A helical minibinder on the surface of a MarR family regulator

The surface covered by the binder was a patch of proline, aromatic and leucine side chains with a charged, mostly basic rim. It belonged to a DNA-binding transcriptional regulator of the MarR family from Pseudovibrio, and the binder was a three-helix protein of 69 residues.

Target sequence: MSVSKESVSLWIALNRVQKTIYTEIESTFKAERFPPLSWYDILWELENAPDGLRQFELEDRVLFQQANLSRVIQSLAKAALVESKPAPKDKRGKTLYITEKGKDLRAQMWQTYERMLIEKLDTKVSADNATQLAEALKTLL

Starting binder sequence: SEELEAFMARMEARLEALMAKHQPSEEKAADVTALFYYQLEDILELGDLDEMEASGDDLIAFLDEILAQ

Here is the predicted structure of the unmutated complex.
Amino acid sequence: MSVSKESVSLWIALNRVQKTIYTEIESTFKAERFPPLSWYDILWELENAPDGLRQFELEDRVLFQQANLSRVIQSLAKAALVESKPAPKDKRGKTLYITEKGKDLRAQMWQTYERMLIEKLDTKVSADNATQLAEALKTLL
Amino acid sequence: SEELEAFMARMEARLEALMAKHQPSEEKAADVTALFYYQLEDILELGDLDEMEASGDDLIAFLDEILAQ
Repeated sequence: MSVSKESVSLWIALNRVQKTIYTEIESTFKAERFPPLSWYDILWELENAPDGLRQFELEDRVLFQQANLSRVIQSLAKAALVESKPAPKDKRGKTLYITEKGKDLRAQMWQTYERMLIEKLDTKVSADNATQLAEALKTLL
Repeated sequence: SEELEAFMARMEARLEALMAKHQPSEEKAADVTALFYYQLEDILELGDLDEMEASGDDLIAFLDEILAQ
């Protein structure tokens, strides 16, 4: 039994679209002197977890995995975007929280990110087709 | 890596020297520090030490200009 050419075509299209859009967003963030898209990802997850996240919980939630999340967290803390506190039941562990400065940066990055998504998606795919595509793709998860 | 940590330490020392040179307000110092770490992350992703050093020099020059304003 061999894979259908339709499945191969789908696989190629998924990878090309993701790479193209991701790369263009990254380039735009860099030109505007924003941190990478992976930092937006982390800040968004912490913003949506007001009770805080342990590092392993954050790692499970982010869209873009980091090779050295511990170092990235240290950089976020040094930039005053994230803070850490002793974990409630394990004082040697740390719970991570977004700061007000982190929320402000995330909101500023969203303006550029949203504009890019409009340019890449809204102008090319109707709302109905985007819904159908997203639902179809979710069945593969 | 040991090379990456050494590069970060050198960049942090250069930022500290800029702060000593310009003596900015606490608020401006915090903003420049945040911008430094934003840009440093992009520099580390270059992966090539020569490119990282060149980009690091550009970053320090840029922050020097900001702090002079």

At the centre of the site lay the target's loop from Arg33 to Pro36 and the nearby Trp39, with Ala79, Leu81 and Leu105 extending the nonpolar surface. Arg71, Lys78, Lys101 and the acidic Glu26 stood around it. The binder laid its second helix across the patch, while its first helix reached Arg71 and Lys78 and its third met Arg33.

The structures and effects on binding described here were a prediction model's presumably sensible estimates, and none was measured. Each step was made on, and compared with, the baseline, meaning the best design up to that point.

Step 1. The binder mutations Tyr37Trp and Glu41Lys, both in the second helix, were predicted to impair binding. Tyr37 had rested against the target's Lys78, while Glu41 had lain on Pro36 and Trp39 and formed a salt bridge with Arg71. The variant could not be placed reliably on the target, so its contacts were unknown. Repulsion between the new lysine and Arg71 was a plausible cause, although the larger ring at position 37 may also have contributed.

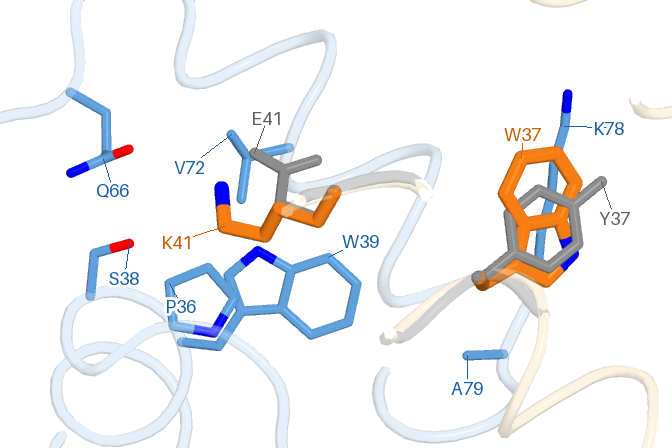
Glu41Lys and Tyr37Trp laid onto the baseline pose near Pro36, Trp39 and Lys78, with old side chains in gray, new ones in orange and target residues in blue. Each close-up shows one of several predicted models, with close polar atoms joined by dashes; a bond that most other predictions lack is treated as absent in the text.

Step 2. Predicted affinity fell when Ala34Glu was combined with Glu41Arg in the same helix. Ala34 had made a small nonpolar contact with the target's Ala79, an unpromising neighbour for a carboxylate. Arginine at position 41 put a long, positive side chain where glutamate had paired with the target's Arg71. No dependable model of the complex emerged, and either change could have been responsible.

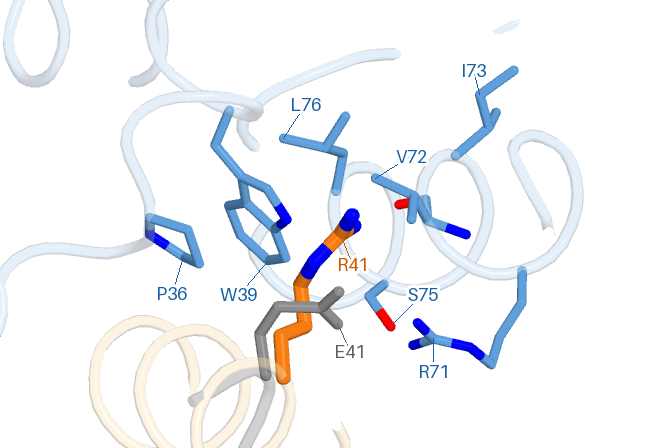
Glu41Arg laid onto the baseline pose, with the target's Pro36, Trp39 and Arg71.

Step 3. Tyr38Phe with Glu45Tyr, also in the second helix, lowered predicted affinity. Tyr38 had nestled among the target's Pro35, Leu81 and Leu105, and phenylalanine kept its ring but lacked its hydroxyl. Glu45 had sat close to the like charge of the target's Glu26, so removing that acid might have been expected to help. The binding mode became uncertain, and the old contacts did not explain the loss.

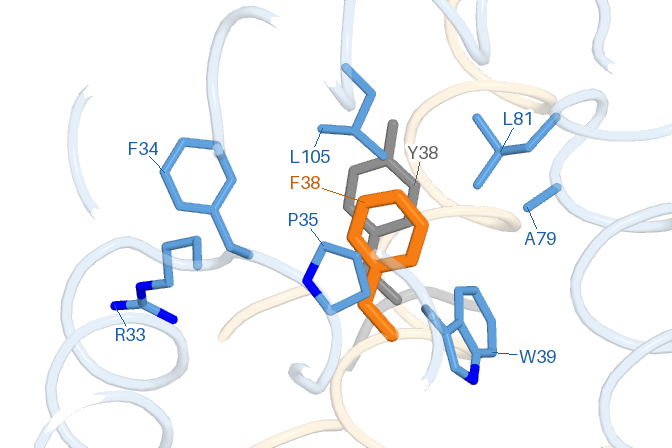
Tyr38Phe among the target's Pro35, Leu81 and Leu105.

Step 4. The pair Tyr38His and Glu41Trp was predicted to impair binding. Histidine offered a smaller, more polar ring to the nonpolar target surface around Pro35 and Leu105. Tryptophan gave up the salt bridge to the target's Arg71 and may have been too bulky for the space beside Pro36 and Trp39. Without a trustworthy structure these remained conjectures, and the starting design was still the baseline.

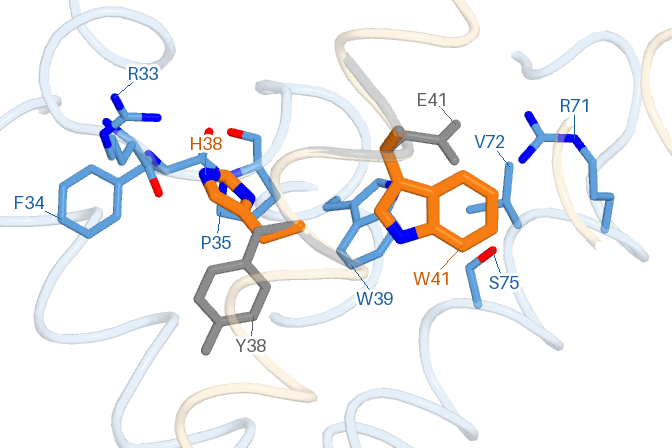
Glu41Trp and Tyr38His laid onto the baseline pose near the target's Pro35, Trp39 and Arg71.

Step 5. With Glu5Asp in the first helix and Glu41Ala in the second, predicted affinity rose sharply. Glu5 had made no lasting contact, whereas Asp5 formed a salt bridge with the target's Arg71. Ala41 relinquished its predecessor's bridge to that arginine but still lay against Pro36 and Trp39. Elsewhere, the binder's Leu4, Leu35 and Tyr37 gained contacts with the target's Arg71, Arg33 and Ser75, respectively, while Asp31 lost its salt bridge to Lys101 and Ala34 eased away from Ala79. A methyl group probably suited the proline and tryptophan rings better than a long charged chain, with Asp5 taking over the ion pair, but the two effects were not separated. Both mutations were carried forward.

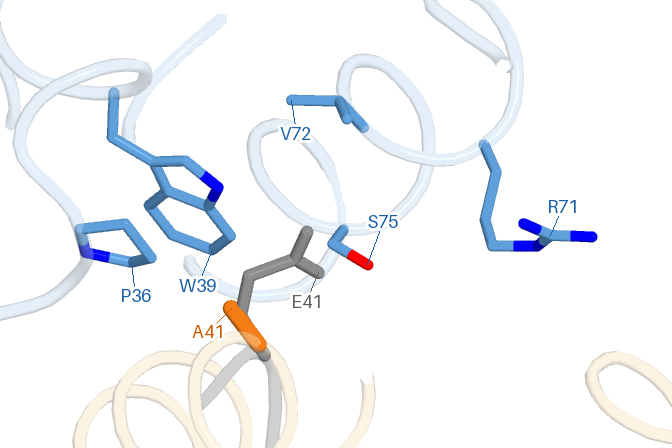
Glu41Ala beside the target's Pro36, Trp39 and Arg71.

Step 6. Ala34Glu and Leu35Val, adjacent in the second helix, were predicted to impair binding severely. In the baseline, Ala34 only grazed the target's Ala79 and Lys101, and Leu35 leaned on Arg33. The variant found no well-defined position on the target. Glutamate may have lacked room, and valine, shorter than leucine and less favourable in a helix, may have weakened the contact with Arg33.

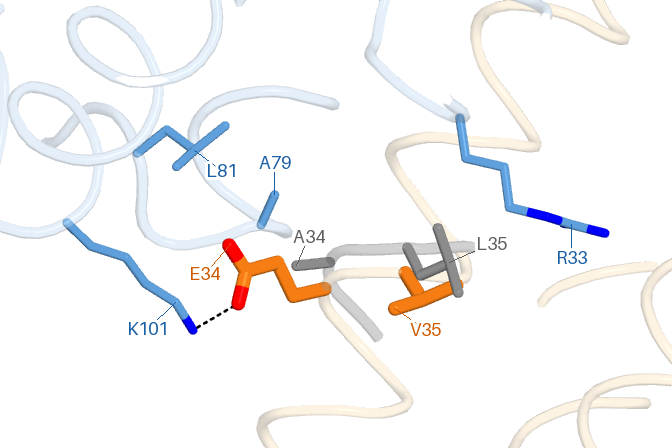
Ala34Glu and Leu35Val with the target's Arg33, Ala79 and Lys101.

Step 7. Glu12Gln in the first helix, together with Ala30Glu in the second, made predicted affinity fall. Glu12 had formed a salt bridge with the target's Lys78, but the neutral Gln12 kept no persistent contact. Glu30, like the alanine before it, merely brushed the target's Lys101. The lost ion pair, with no new one to replace it, was the likelier cause, though neither mutation was tried alone.

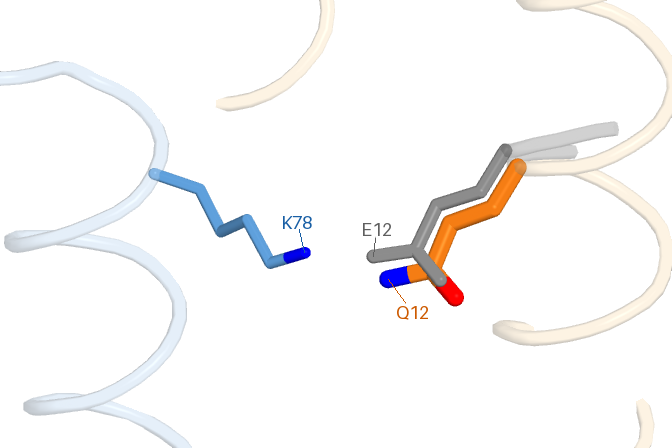
Glu12Gln opposite the target's Lys78.

Step 8. Met8Arg in the first helix and Phe62Leu in the third brought a steep fall in predicted affinity. Met8 had lain along the target's Arg71, and Phe62 against Arg33. Arginine offers an aliphatic stem and a flat guanidinium face, both of which can accept uncharged partners. The variant's placement was unresolved, but Arg8 may have repelled Arg71, and Leu62 lacked an aromatic face to present to Arg33.

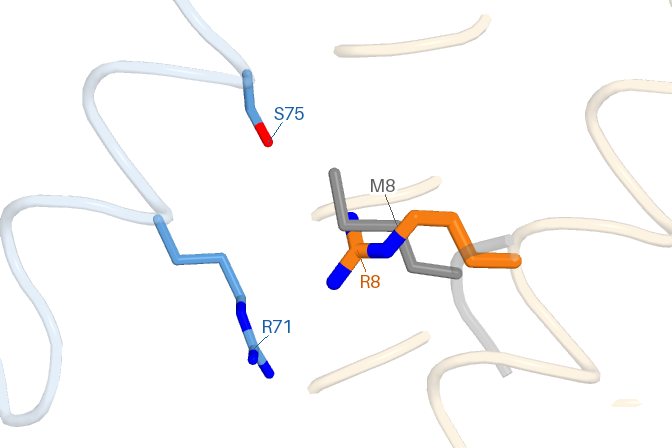
Met8Arg near the target's Arg71 and Ser75.

Step 9. Combining Met8Leu with Gln39Glu was predicted to impair binding greatly. Leucine preserved the nonpolar character of the side chain facing the target's Arg71, but was branched and less flexible. Gln39, in the second helix, had been in only light contact with the target's Arg33 and Phe34, and a charge beside that loop's backbone may have been costly. No reliable complex was obtained, and the old contacts scarcely accounted for so large an effect.

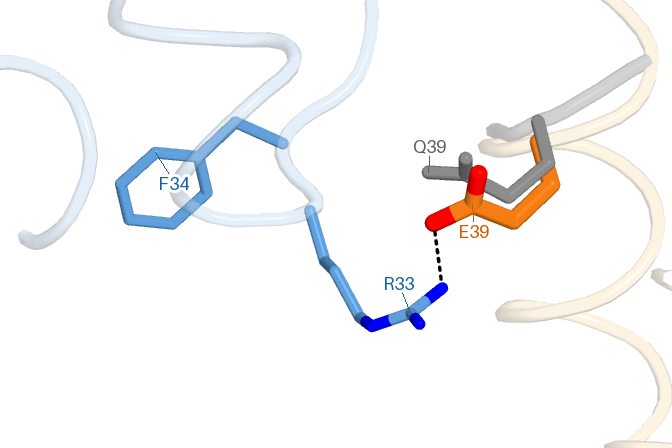
Gln39Glu beside the target's Arg33 and Phe34.

Step 10. Predicted affinity dropped heavily with Asp31Trp and Phe62Gln. Asp31, in the second helix, had been just within reach of the target's Lys101, and tryptophan replaced its complementary charge with a large ring. Glutamine removed the aromatic surface that had met the target's Arg33. Crowding, lost attraction or both could have been at work, but the complex was too uncertain to tell.

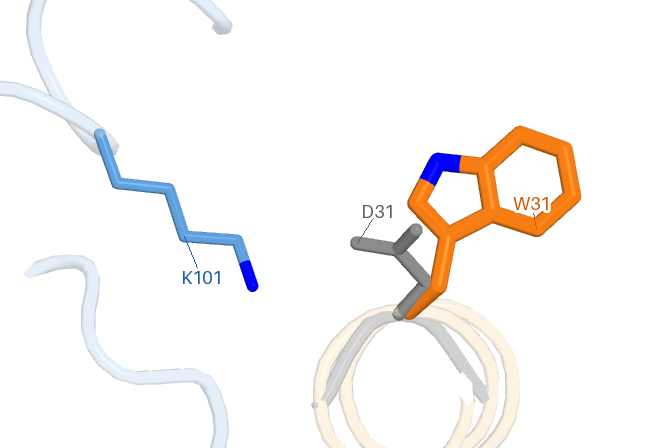
Asp31Trp laid onto the baseline pose near the target's Lys101.

Step 11. Ala34Phe, on its own, was predicted to impair binding severely. Alanine had made only glancing contact with the target's Ala79 and Lys101, yet the larger residue left the binder without a credible docked position. Both variants bearing glutamate here had also lost ground, which suggested that position 34 needed to stay small. A faint contact did not necessarily mean that there was room to fill.

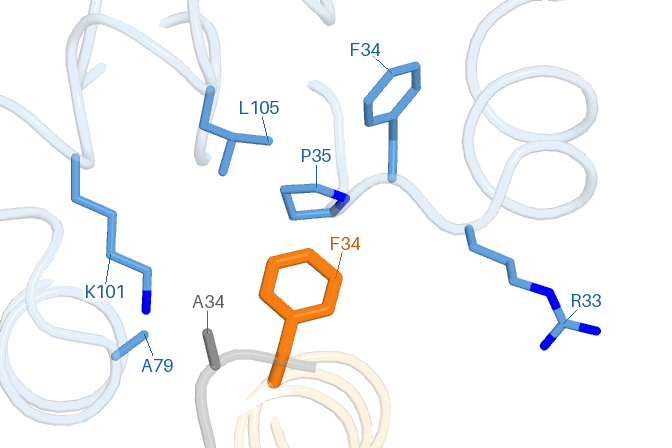
Ala34Phe with the target's Ala79, Lys101 and Leu105.

Step 12. Ser1Glu at the binder's amino terminus, paired with Ala30Ser, reduced predicted affinity. Ser1 had skimmed the target's Arg71, and Glu1 skimmed both Asn68 and Arg71 without forming a salt bridge. Ser30 stayed as marginal to the target's Lys101 as alanine had been. These small differences offered no clear reason for the decline.

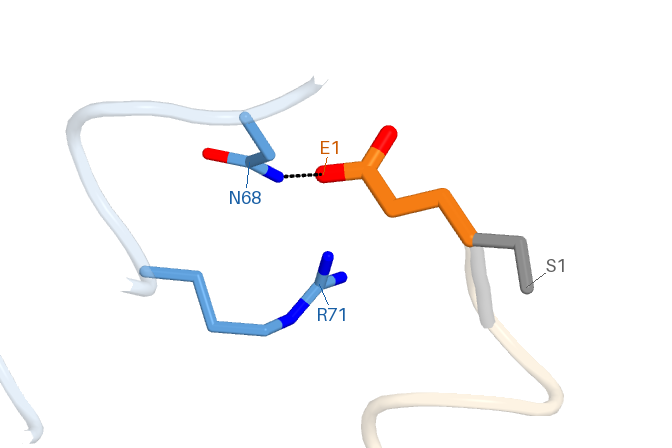
Ser1Glu near the target's Asn68 and Arg71.

Step 13. When Ser1Asp was joined by Ala41Phe, predicted affinity fell far below the baseline. Ser1 had been at the fringe of the site near the target's Arg71, whereas Ala41 sat directly on Pro36 and Trp39. The new contacts could not be established, but overcrowding by phenylalanine seemed the more probable cause. That reading agreed with the losses for lysine, arginine and tryptophan at position 41, although each had come with another mutation.

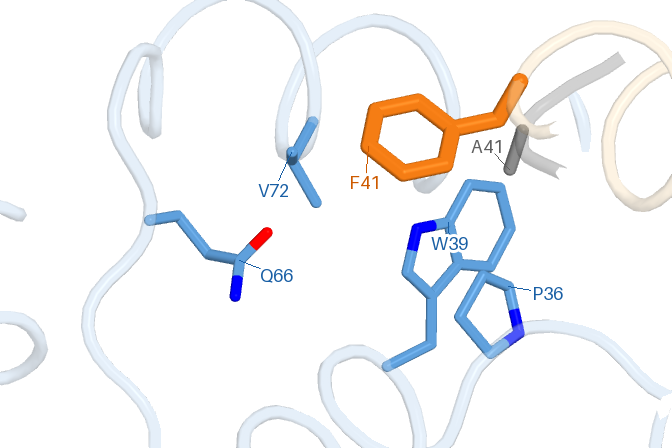
Ala41Phe with the target's Pro36, Trp39, Gln66 and Val72.

Step 14. The single mutation Glu12Tyr was predicted to impair binding greatly. It removed the carboxylate that had paired with the target's Lys78, and no convincing arrangement of the complex remained. Taken with the glutamine variant of step 7, this suggested that position 12 depended on its negative charge, for which neither an amide nor an aromatic ring could substitute.

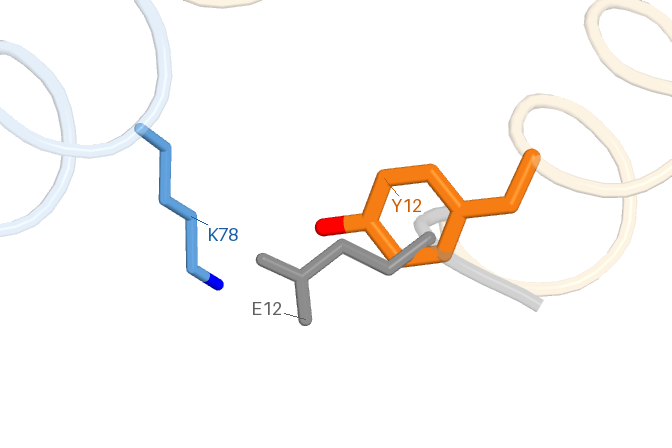
Glu12Tyr opposite the target's Lys78.

Step 15. Asp42Ser, in the second helix, was predicted to improve binding. Aspartate had pressed against the target's Pro36, while serine touched it only lightly, so added contact was not the explanation. A carboxylate is costly to strip of water, and proline offers no charge in return. Relief from that cost may have favoured the neutral residue. Ser42 became part of the baseline.

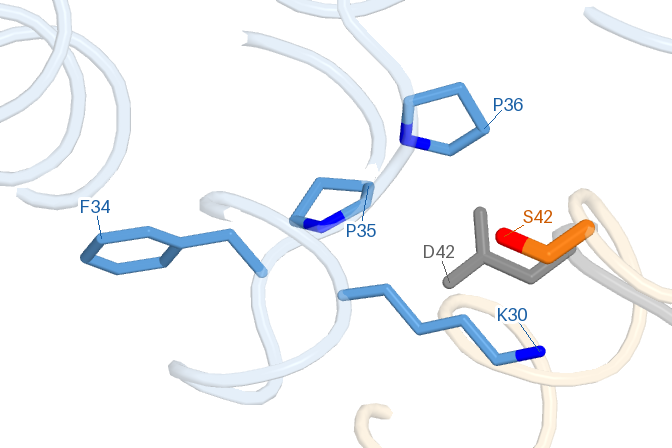
Asp42Ser near the target's Lys30, Phe34, Pro35 and Pro36.

Step 16. Asp5Tyr and Phe62Glu together left predicted affinity essentially unchanged. Position 5 traded its salt bridge with the target's Arg71 for packing against that residue and a hydrogen bond to Asn68. Position 62 made the opposite trade, from packing against the target's Arg33 to a salt bridge with it. Each arginine seemed able to accept either a ring or an acid, although a gain at one site might have masked a loss at the other. Neither mutation was kept.

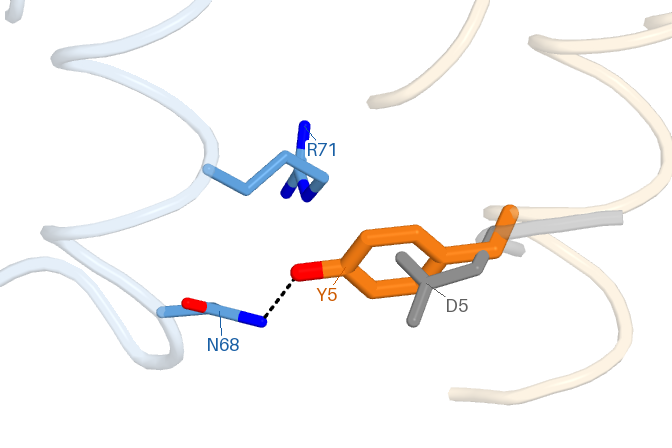
Asp5Tyr beside the target's Asn68 and Arg71.

Step 17. Ser42Tyr, with Ala68Asn near the end of the third helix, produced a large rise in predicted affinity. Where serine had hardly reached the target's Pro36, tyrosine fitted against Glu26, Lys30, Pro35 and Pro36 and hydrogen-bonded to the backbone of Lys30, Phe34 and Pro35. Position 68 had no stable contact before or after. Tyr42 was therefore the probable source of the gain, though it was not tested alone. Like serine it was uncharged, but it added a ring to cover the prolines and carried its hydroxyl farther out. Both mutations were retained.

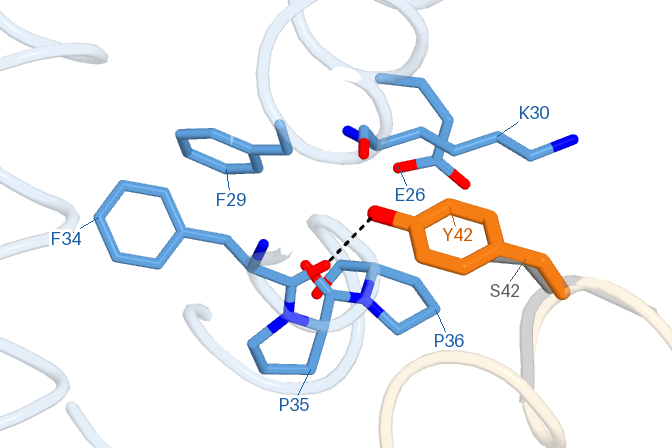
Ser42Tyr among the target's Glu26, Lys30, Phe34, Pro35 and Pro36.

The design from step 17 was the best of the series, with a predicted affinity far above that of the start and a confidently modelled interface. It differed from the starting binder by Glu5Asp, Glu41Ala, Asp42Tyr and Ala68Asn.

Final binder sequence: SEELDAFMARMEARLEALMAKHQPSEEKAADVTALFYYQLAYILELGDLDEMEASGDDLIAFLDEILNQ

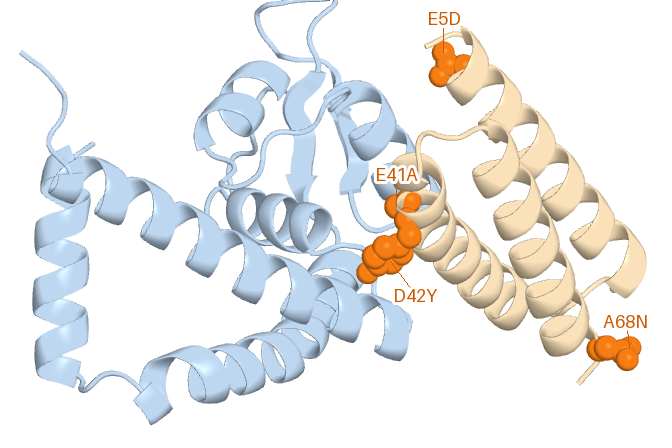
The whole final complex, with the target in pale blue, the binder in pale orange and the side chains that differ from the start as orange spheres.

Against this target, the predictions favoured an uncharged centre on the binder's second helix, with each side chain sized to its place. Position 41 did best as a small alanine against the target's Pro36 and Trp39, and position 42 as a tyrosine that could both cover the prolines and bond to the backbone. The binder's Tyr38 lay on Phe34, Pro35, Trp39 and Leu105, and its Tyr37 on Ser75 and Lys78. Around this centre, the favoured design gave the target's basic residues acidic or nonpolar partners: Glu12 for Lys78, Asp5 with Leu4 and Met8 for Arg71, and Leu35 with Phe62 for Arg33. A ring at position 5 and an acid at position 62 were tolerated together.

The clearest things to avoid in the binder, on the predictions for single mutations, were a bulky ring at position 34, loss of the acid at position 12 and an aspartate at position 42. Paired mutations argued less directly against large or charged residues at position 41, a positive charge facing the target's Arg71, and even conservative replacements of the binder's Met8, Leu35 and Tyr38.